# Fitting a nanobody to ribosomal protein eL18

How can a binder complement a surface where acidic, basic and nonpolar side chains lie close together? This is the problem posed by a patch of helices, loops and strand on large ribosomal subunit protein eL18 from Thermoprotei. All structures and binding effects here are computed, not measured.

Target: MRRVVTTNETMIETLRLLRSKAREKPVWGRVAELLSRPARRRPQVNLSKINRYASDGDFIIVPGKVLGTGKLNKKVTVAAFTFSAKAAQQITSAGGRILTLRDAVNEVQDYTKVKVLV

Starting nanobody: DVQLQESGGGLVQAGGSLRLSCAASGSDYFLLIMGWWRQAPGKEREFVARILGGTRTTLADSVKGRFTISIDSAENTLALQMNRLKPEDTAVYYCFAESEYRYWGQGTQVTVSS

Here is the predicted structure of the unmutated complex.
């Protein structure tokens, strides 16, 4: 009785929002395409990769999961579908922020700072 | 699977205070969003408060200045401190969490008498 599999409302709502914004900023369409992949093909990005490709002040978008492996010493905003607890802690400890993909759509101000990591 | 269990509801006089708690168990993921929604009789469920990433809070305009949302990382519990309660705060309060999936508690009744 306790094993109830429900509709993935989070995924559905996230994809709907991203696709609705793709006309204004094509990057959101690209994020939606990557996120919509079967789970085994969705991006998984660790902190080492974020640290390698990001600069302080960047807005990092991961259309999948952020993993806690590696070290992050840059102050970045990271938006993703999910985070490991270790990843969330390290991003905030470095002075950065974590966001949902839905919140990211409304919070990006400077699209030149946006990097989509896969 | 995440399971959410609310506690702390009850009957209180207008002007009084209550503290709701929500214990989360069973998660392999960081619960990026945790929060509270409420539903009064005959009304649709409405947003009350959320905390993003354990640190950033958002409150509905109707409760700003009166309610505080917090998380106790040591006990993995979400709290809603409700002060200066009004009869219009009467509702069933639902704990809410989200990461890959969306989870709801069963709700706890808060009744504020005149």
């Amino acid at each position: 009785m306790r094993r109830v599999v429900t509709t993935n409302e989070t995924m559905i709502e996230t994809l709907r929002l991203l696709r609705s914004k793709a006309r204004e900023k094509p990057v959101w369409g690209r994020v939606a395409e990557l996120l919509s992949r079967p789970a085994r093909r969705r991006p998984q990005v660790n902190l080492s990769k974020i640290n390698r490709y990001a600069s302080d002040g960047d807005f990092i978008i991961v259309p999948g999961k952020v993993l806690g492996t590696g070290k992050l010493n840059k102050k970045v905003t990271v938006a993703a579908f999910t985070f490991s607890a270790k990843a969330a802690q390290q991003i905030t400890s470095a002075g950065g922020r974590i966001l949902t993909l839905r919140d990211a759509v409304n919070e990006v101000q400077d699209y030149t700072k946006v990097k989509v990591l896969v | 699977d995440v399971q959410l269990q609310e506690s702390g509801g009850g009957l209180v006089q207008a002007g009084g205070s209550l503290r709701l708690s929500c214990a989360a168990s069973g998660s392999d993921y960081f619960l990026l969003i945790m929060g509270w929604w409420r539903q009064a009789p005959g009304k649709e469920r409405e947003f009350v408060a959320r905390i993003l990433g354990g640190t950033r809070t958002t409150l509905a305009d109707s409760v700003k200045g009166r309610f505080t949302i917090s998380i106790d990382s040591a006990e993995n519990t979400l709290a809603l401190q409700m002060n200066r309660l009004k009869p219009e705060d009467t509702a069933v309060y639902y704990c809410f969490a989200e990461s890959e999936y969306r989870y709801w508690g069963q709700g706890t009744q808060v009744t504020v008498s005149s």

Numbering is sequential along each chain, with no antibody scheme. CDR1, CDR2 and CDR3 are the nanobody's binding loops. Each mutant is built on and compared with the template, the best design so far.

## CDR loops and the target's charged residues

Hypothetically, would S99G/R102K in CDR3 make binding worse or better?

Prediction: Better, and this mutant becomes the template. Binder R102 forms salt bridges with target E9 and E13 but lies near the target's own R102. Lysine keeps the E13 bridge, rests against E9 and avoids the like charge in this model. Binder position 99 makes only glancing contact before and after, while binder E100 loses its bridge to target R42. Reduced repulsion may help, but neither replacement is tested alone.

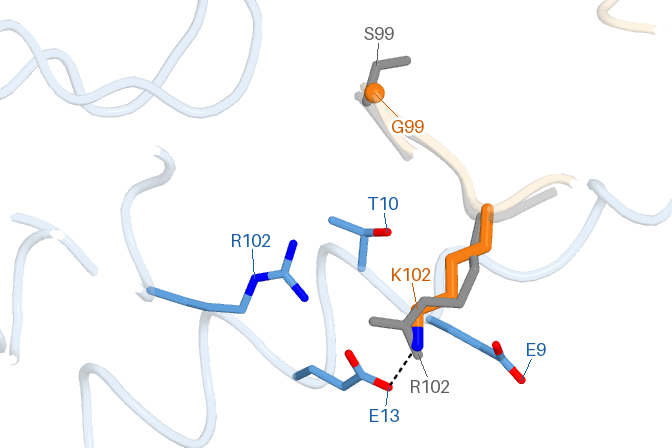
S99G/R102K near target E9, T10, E13 and R102, with old side chains gray, new ones orange and target residues blue. Here and below, any dashes link polar atoms that lie close in one sampled model; some don't hold up in repeat predictions, and the text doesn't count them.

Does R50K/Y101W, in CDR2 and CDR3, give stronger binding than the template?

Prediction: No, binding weakens, and the template stays. Binder R50 forms a salt bridge with target D103, which lysine hardly reaches. Tryptophan keeps the tyrosine's contact with target N8 and adds V5, so the lost bridge is the likelier cause.

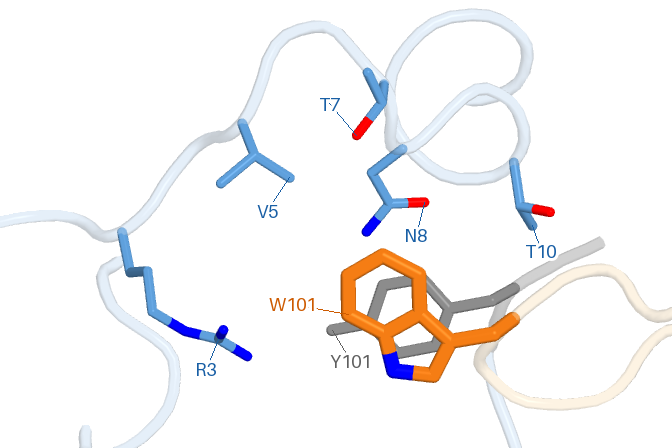
Y101W beside target V5, T7 and N8.

True or false: R50T/E98N, in CDR2 and CDR3, strengthens binding.

Prediction: False; binding gets far weaker, and the mutant is dropped. In the template, binder R50 pairs with target D103, while binder E98 pairs with target R102 and hydrogen-bonds to T10. Neutral side chains cannot form either salt bridge, a plausible cause, but the mutant cannot be placed reliably enough to describe its contacts.

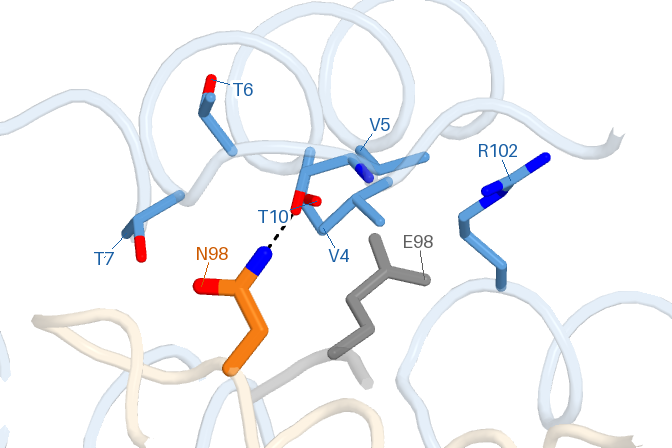
E98N near target T7, T10 and R102.

Should you worry that R56Q in CDR2 might wreck binding?

Prediction: No, it should enhance it, and Q56 is carried forward. Arginine bridges to target E107 but sits near the positive R97. Neutral glutamine gives up the bridge, lies against target R97 and I98, and hydrogen-bonds to the I98 backbone, apparently a better match for this strand. The whole binder also shifts, with its L52 taking over contact with target I98 from its F30 and L32, so the gain may not be purely local.

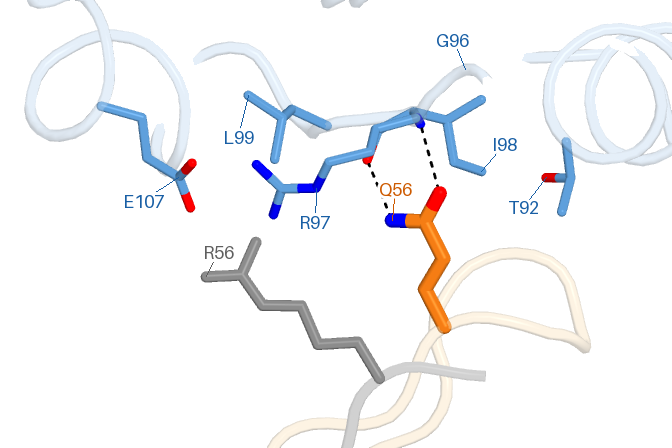
R56Q near target R97, I98 and E107.

Would Q56I/K102Y, in CDR2 and CDR3, make binding worse or better?

Prediction: Far worse, so the template stands. Isoleucine cannot reproduce glutamine's hydrogen bond to target I98 and only grazes R97. Tyrosine touches target E9 and trades lysine's salt bridge with E13 for a hydrogen bond. Either loss could matter.

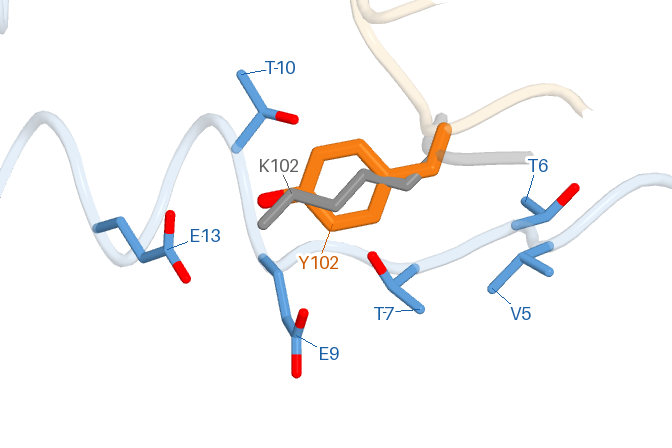
K102Y, from Q56I/K102Y, near target E9, T10 and E13.

Does K102Y alone bring stronger binding than the template?

Prediction: No, binding weakens greatly, and the lysine stays. Tyrosine lies against target E9 and T10, but the E13 salt bridge disappears, as does binder E98's hydrogen bond to target T10. This acidic spot seems to need a positive partner. Because K102Y is so damaging alone, the cost of Q56I remains unknown.

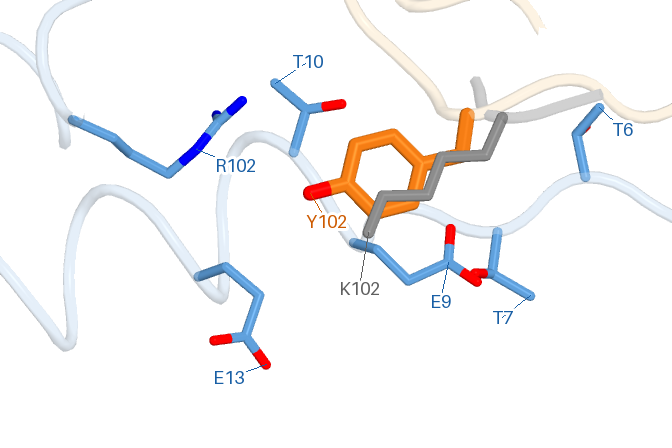
K102Y near target E9, T10, E13 and R102.

## CDR2 and the helix around target A88

True or false: T55V in CDR2 strengthens binding.

Prediction: True, binding improves, and V55 joins the template. Threonine only brushes target T92, whereas valine nestles against A88, Q89 and T92. Exchanging a hydroxyl for a methyl keeps the shape and probably suits the nonpolar parts of this helix. Binder L32 also gains contact with target T82, and binder E100 gains a backbone hydrogen bond with target E9.

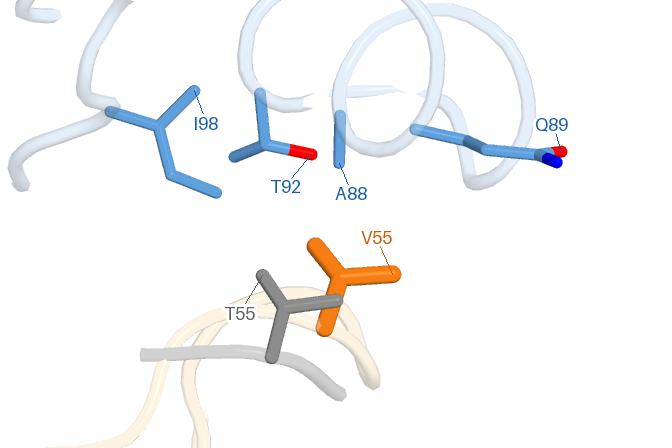
T55V beside target A88, Q89 and T92.

Is there reason to fear that G53N in CDR2 spoils binding?

Prediction: Yes, binding is expected to worsen sharply, so glycine stays. Glycine scarcely meets target A88 and I98, while asparagine contacts F83 and A88 and hydrogen-bonds to the F83 backbone. However, binder L32 loses target F83, and binder E98 and E100 each lose a contact with target T10. Making room for a side chain here may displace other parts of the interface.

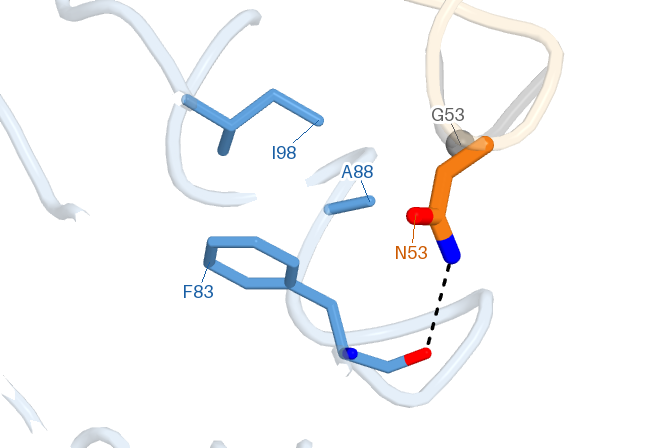
G53N beside target F83, A88 and I98.

Hypothetically, would V55L in CDR2 make binding worse or better?

Prediction: Worse, and valine is retained. Leucine still meets target Q89 and T92 but loses A88, and binder L32 loses target T82. Both side chains are nonpolar, so valine's compact shape probably fits the helix better.

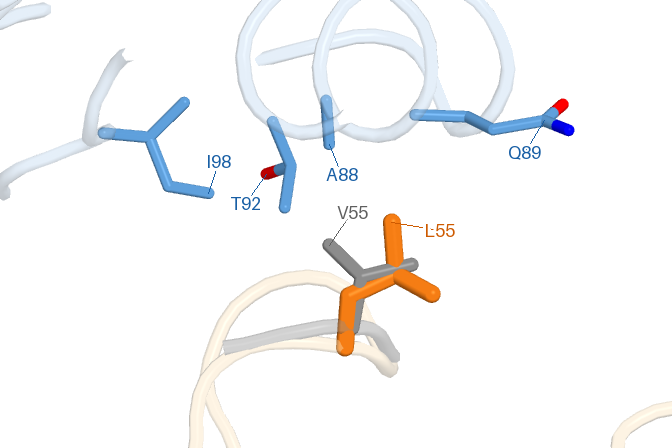
V55L beside target A88, Q89 and T92.

## The loops along the target's N-terminal stretch and strand

Does Y103I in CDR3 produce stronger binding than the template?

Prediction: No; binding roughly matches the template, which is kept. Neither side chain has a lasting contact with the target, which may explain the indifference. Binder Y101 loses contact with target T7 at no evident cost.

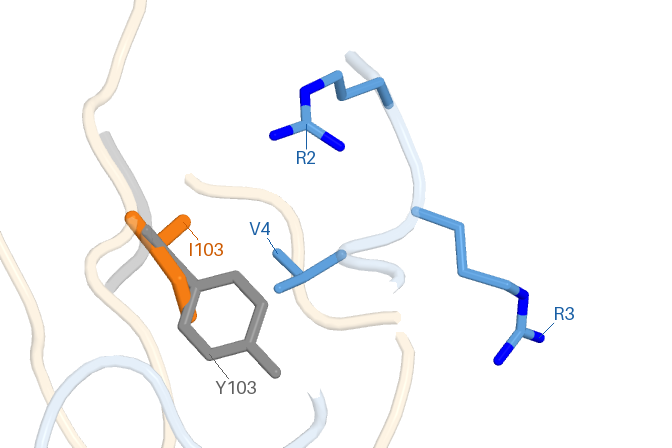
Y103I with target R2, R3 and V4.

True or false: F30W/Y101N, in CDR1 and CDR3, strengthens binding.

Prediction: True, binding improves, and both replacements enter the template. Tryptophan keeps phenylalanine's contact with target A85, and its ring NH can donate the new hydrogen bond to the F83 backbone. Where tyrosine lies against target T6 and T7, asparagine contacts E9 and hydrogen-bonds to its backbone. Both new bonds plausibly help, though their contributions cannot be separated.

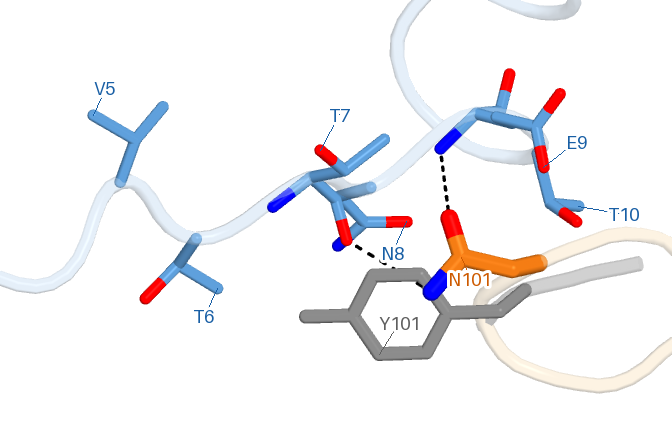
Y101N near target T6, T7 and E9.

Should you worry that W30Y/Q56R, in CDR1 and CDR2, might harm binding?

Prediction: Yes, binding should worsen, and the template is unchanged. Tyrosine loses tryptophan's bond to target F83 and only skims that region. Arginine loses glutamine's bond to target I98 and again puts a positive charge beside R97. These changes apparently outweigh added packing by binder L52 and V55.

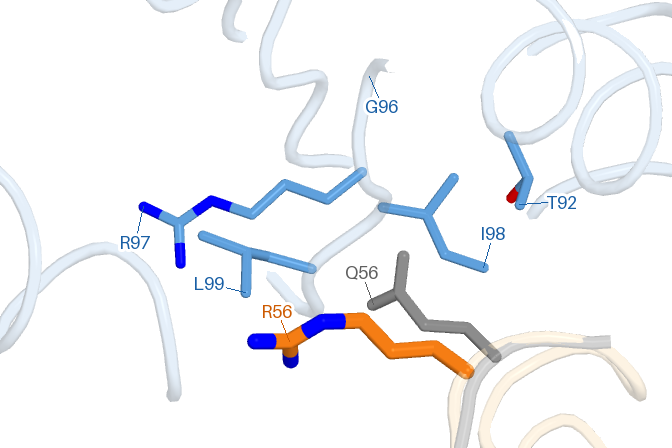
Q56R near target T92, R97 and I98.

Would E100R in CDR3 make binding worse or better?

Prediction: Neither, so E100 stays. This binder residue hydrogen-bonds to target E9 and T10 through its backbone, and those bonds survive the charge reversal. Arginine adds contact with target N8 and a bond to the V5 backbone, without clear benefit.

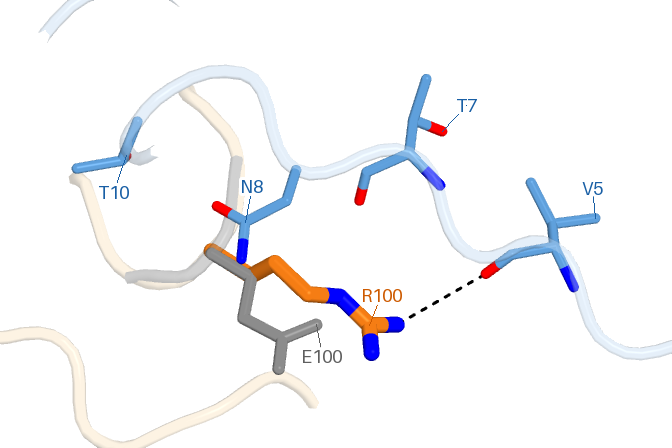
E100R near target V5, N8 and T10.

Does W30F/L52Y, in CDR1 and CDR2, give stronger binding than the template?

Prediction: No, binding weakens, and neither replacement is kept. Phenylalanine touches target F83 and A85 but lacks tryptophan's hydrogen-bond donor. Leucine covers target I98 and L99, whereas tyrosine keeps I98 and hydrogen-bonds to D103. Binder R50 loses its salt bridge to that same aspartate, suggesting competition, though either replacement could be responsible for the decline.

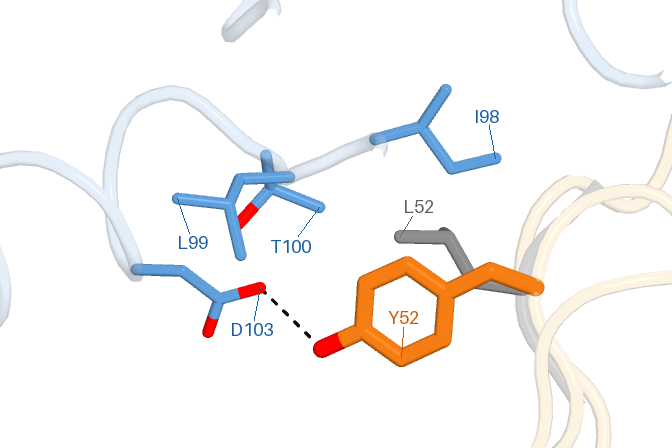
L52Y near target I98, L99 and D103.

True or false: E100K in CDR3 strengthens binding.

Prediction: False; binding is essentially unchanged, and the template stays. Lysine adds contacts with target T6 and N8 and keeps the backbone bonds to E9 and T10. With glutamate, arginine and lysine faring alike, the backbone seems to be what matters here.

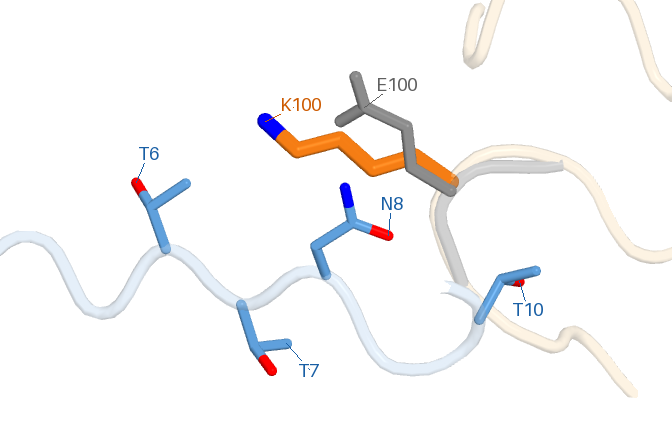
E100K near target T6, N8 and T10.

Is L52I/G99P, in CDR2 and CDR3, a cause for concern?

Prediction: Yes, binding is expected to be far worse, and the mutant is discarded. Isoleucine keeps leucine's contact with target I98 but loses L99. Glycine's backbone hydrogen bond to target T10 also disappears. Proline lacks a backbone NH and restricts loop shape, making it a likely culprit, although it is not tested alone. New packing by binder W30, I33 and V55 does not compensate.

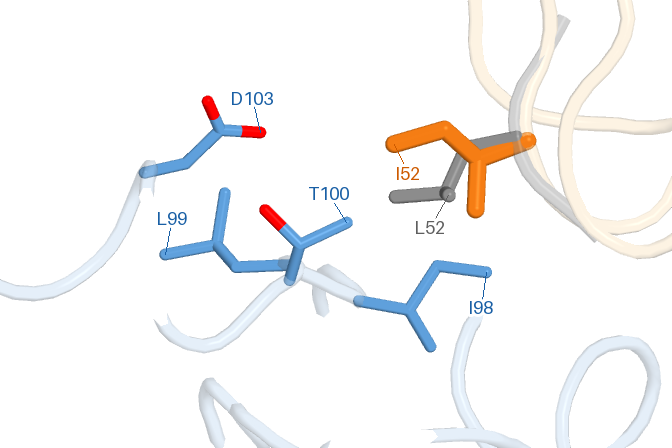
L52I near target I98, L99 and T100.

## The whole interface

The best design carries F30W/T55V/R56Q/S99G/Y101N/R102K. It is predicted to bind far better than the starting nanobody, and its interface is modelled with confidence.

Final nanobody: DVQLQESGGGLVQAGGSLRLSCAASGSDYWLLIMGWWRQAPGKEREFVARILGGVQTTLADSVKGRFTISIDSAENTLALQMNRLKPEDTAVYYCFAEGENKYWGQGTQVTVSS

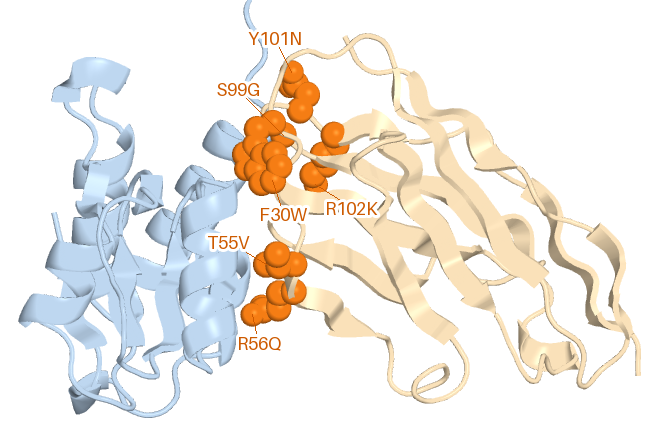
The final complex, with the target pale blue, the binder pale orange and side chains that differ from the start as orange spheres.

What does this target want from a binder? The predictions favor matched charges: binder R50 against target D103, binder E98 against target R102, and binder K102 against target E13. They favor nonpolar packing from binder L32 on target T82 and F83, binder L52 on the strand, and a compact V55 on the helix. They also favor side chains that hydrogen-bond to the target backbone, as binder W30, Q56 and N101 do, although the evidence for W30 and N101 comes from paired replacements.

Glycine is preferred over the alternatives tried at binder positions 53 and 99, while positions 100 and 103 tolerate the replacements tested. The predictions argue against breaking the three charge pairs, placing a positive charge beside target R97, enlarging binder positions 53 or 55, and putting proline where the CDR3 backbone bonds to the target.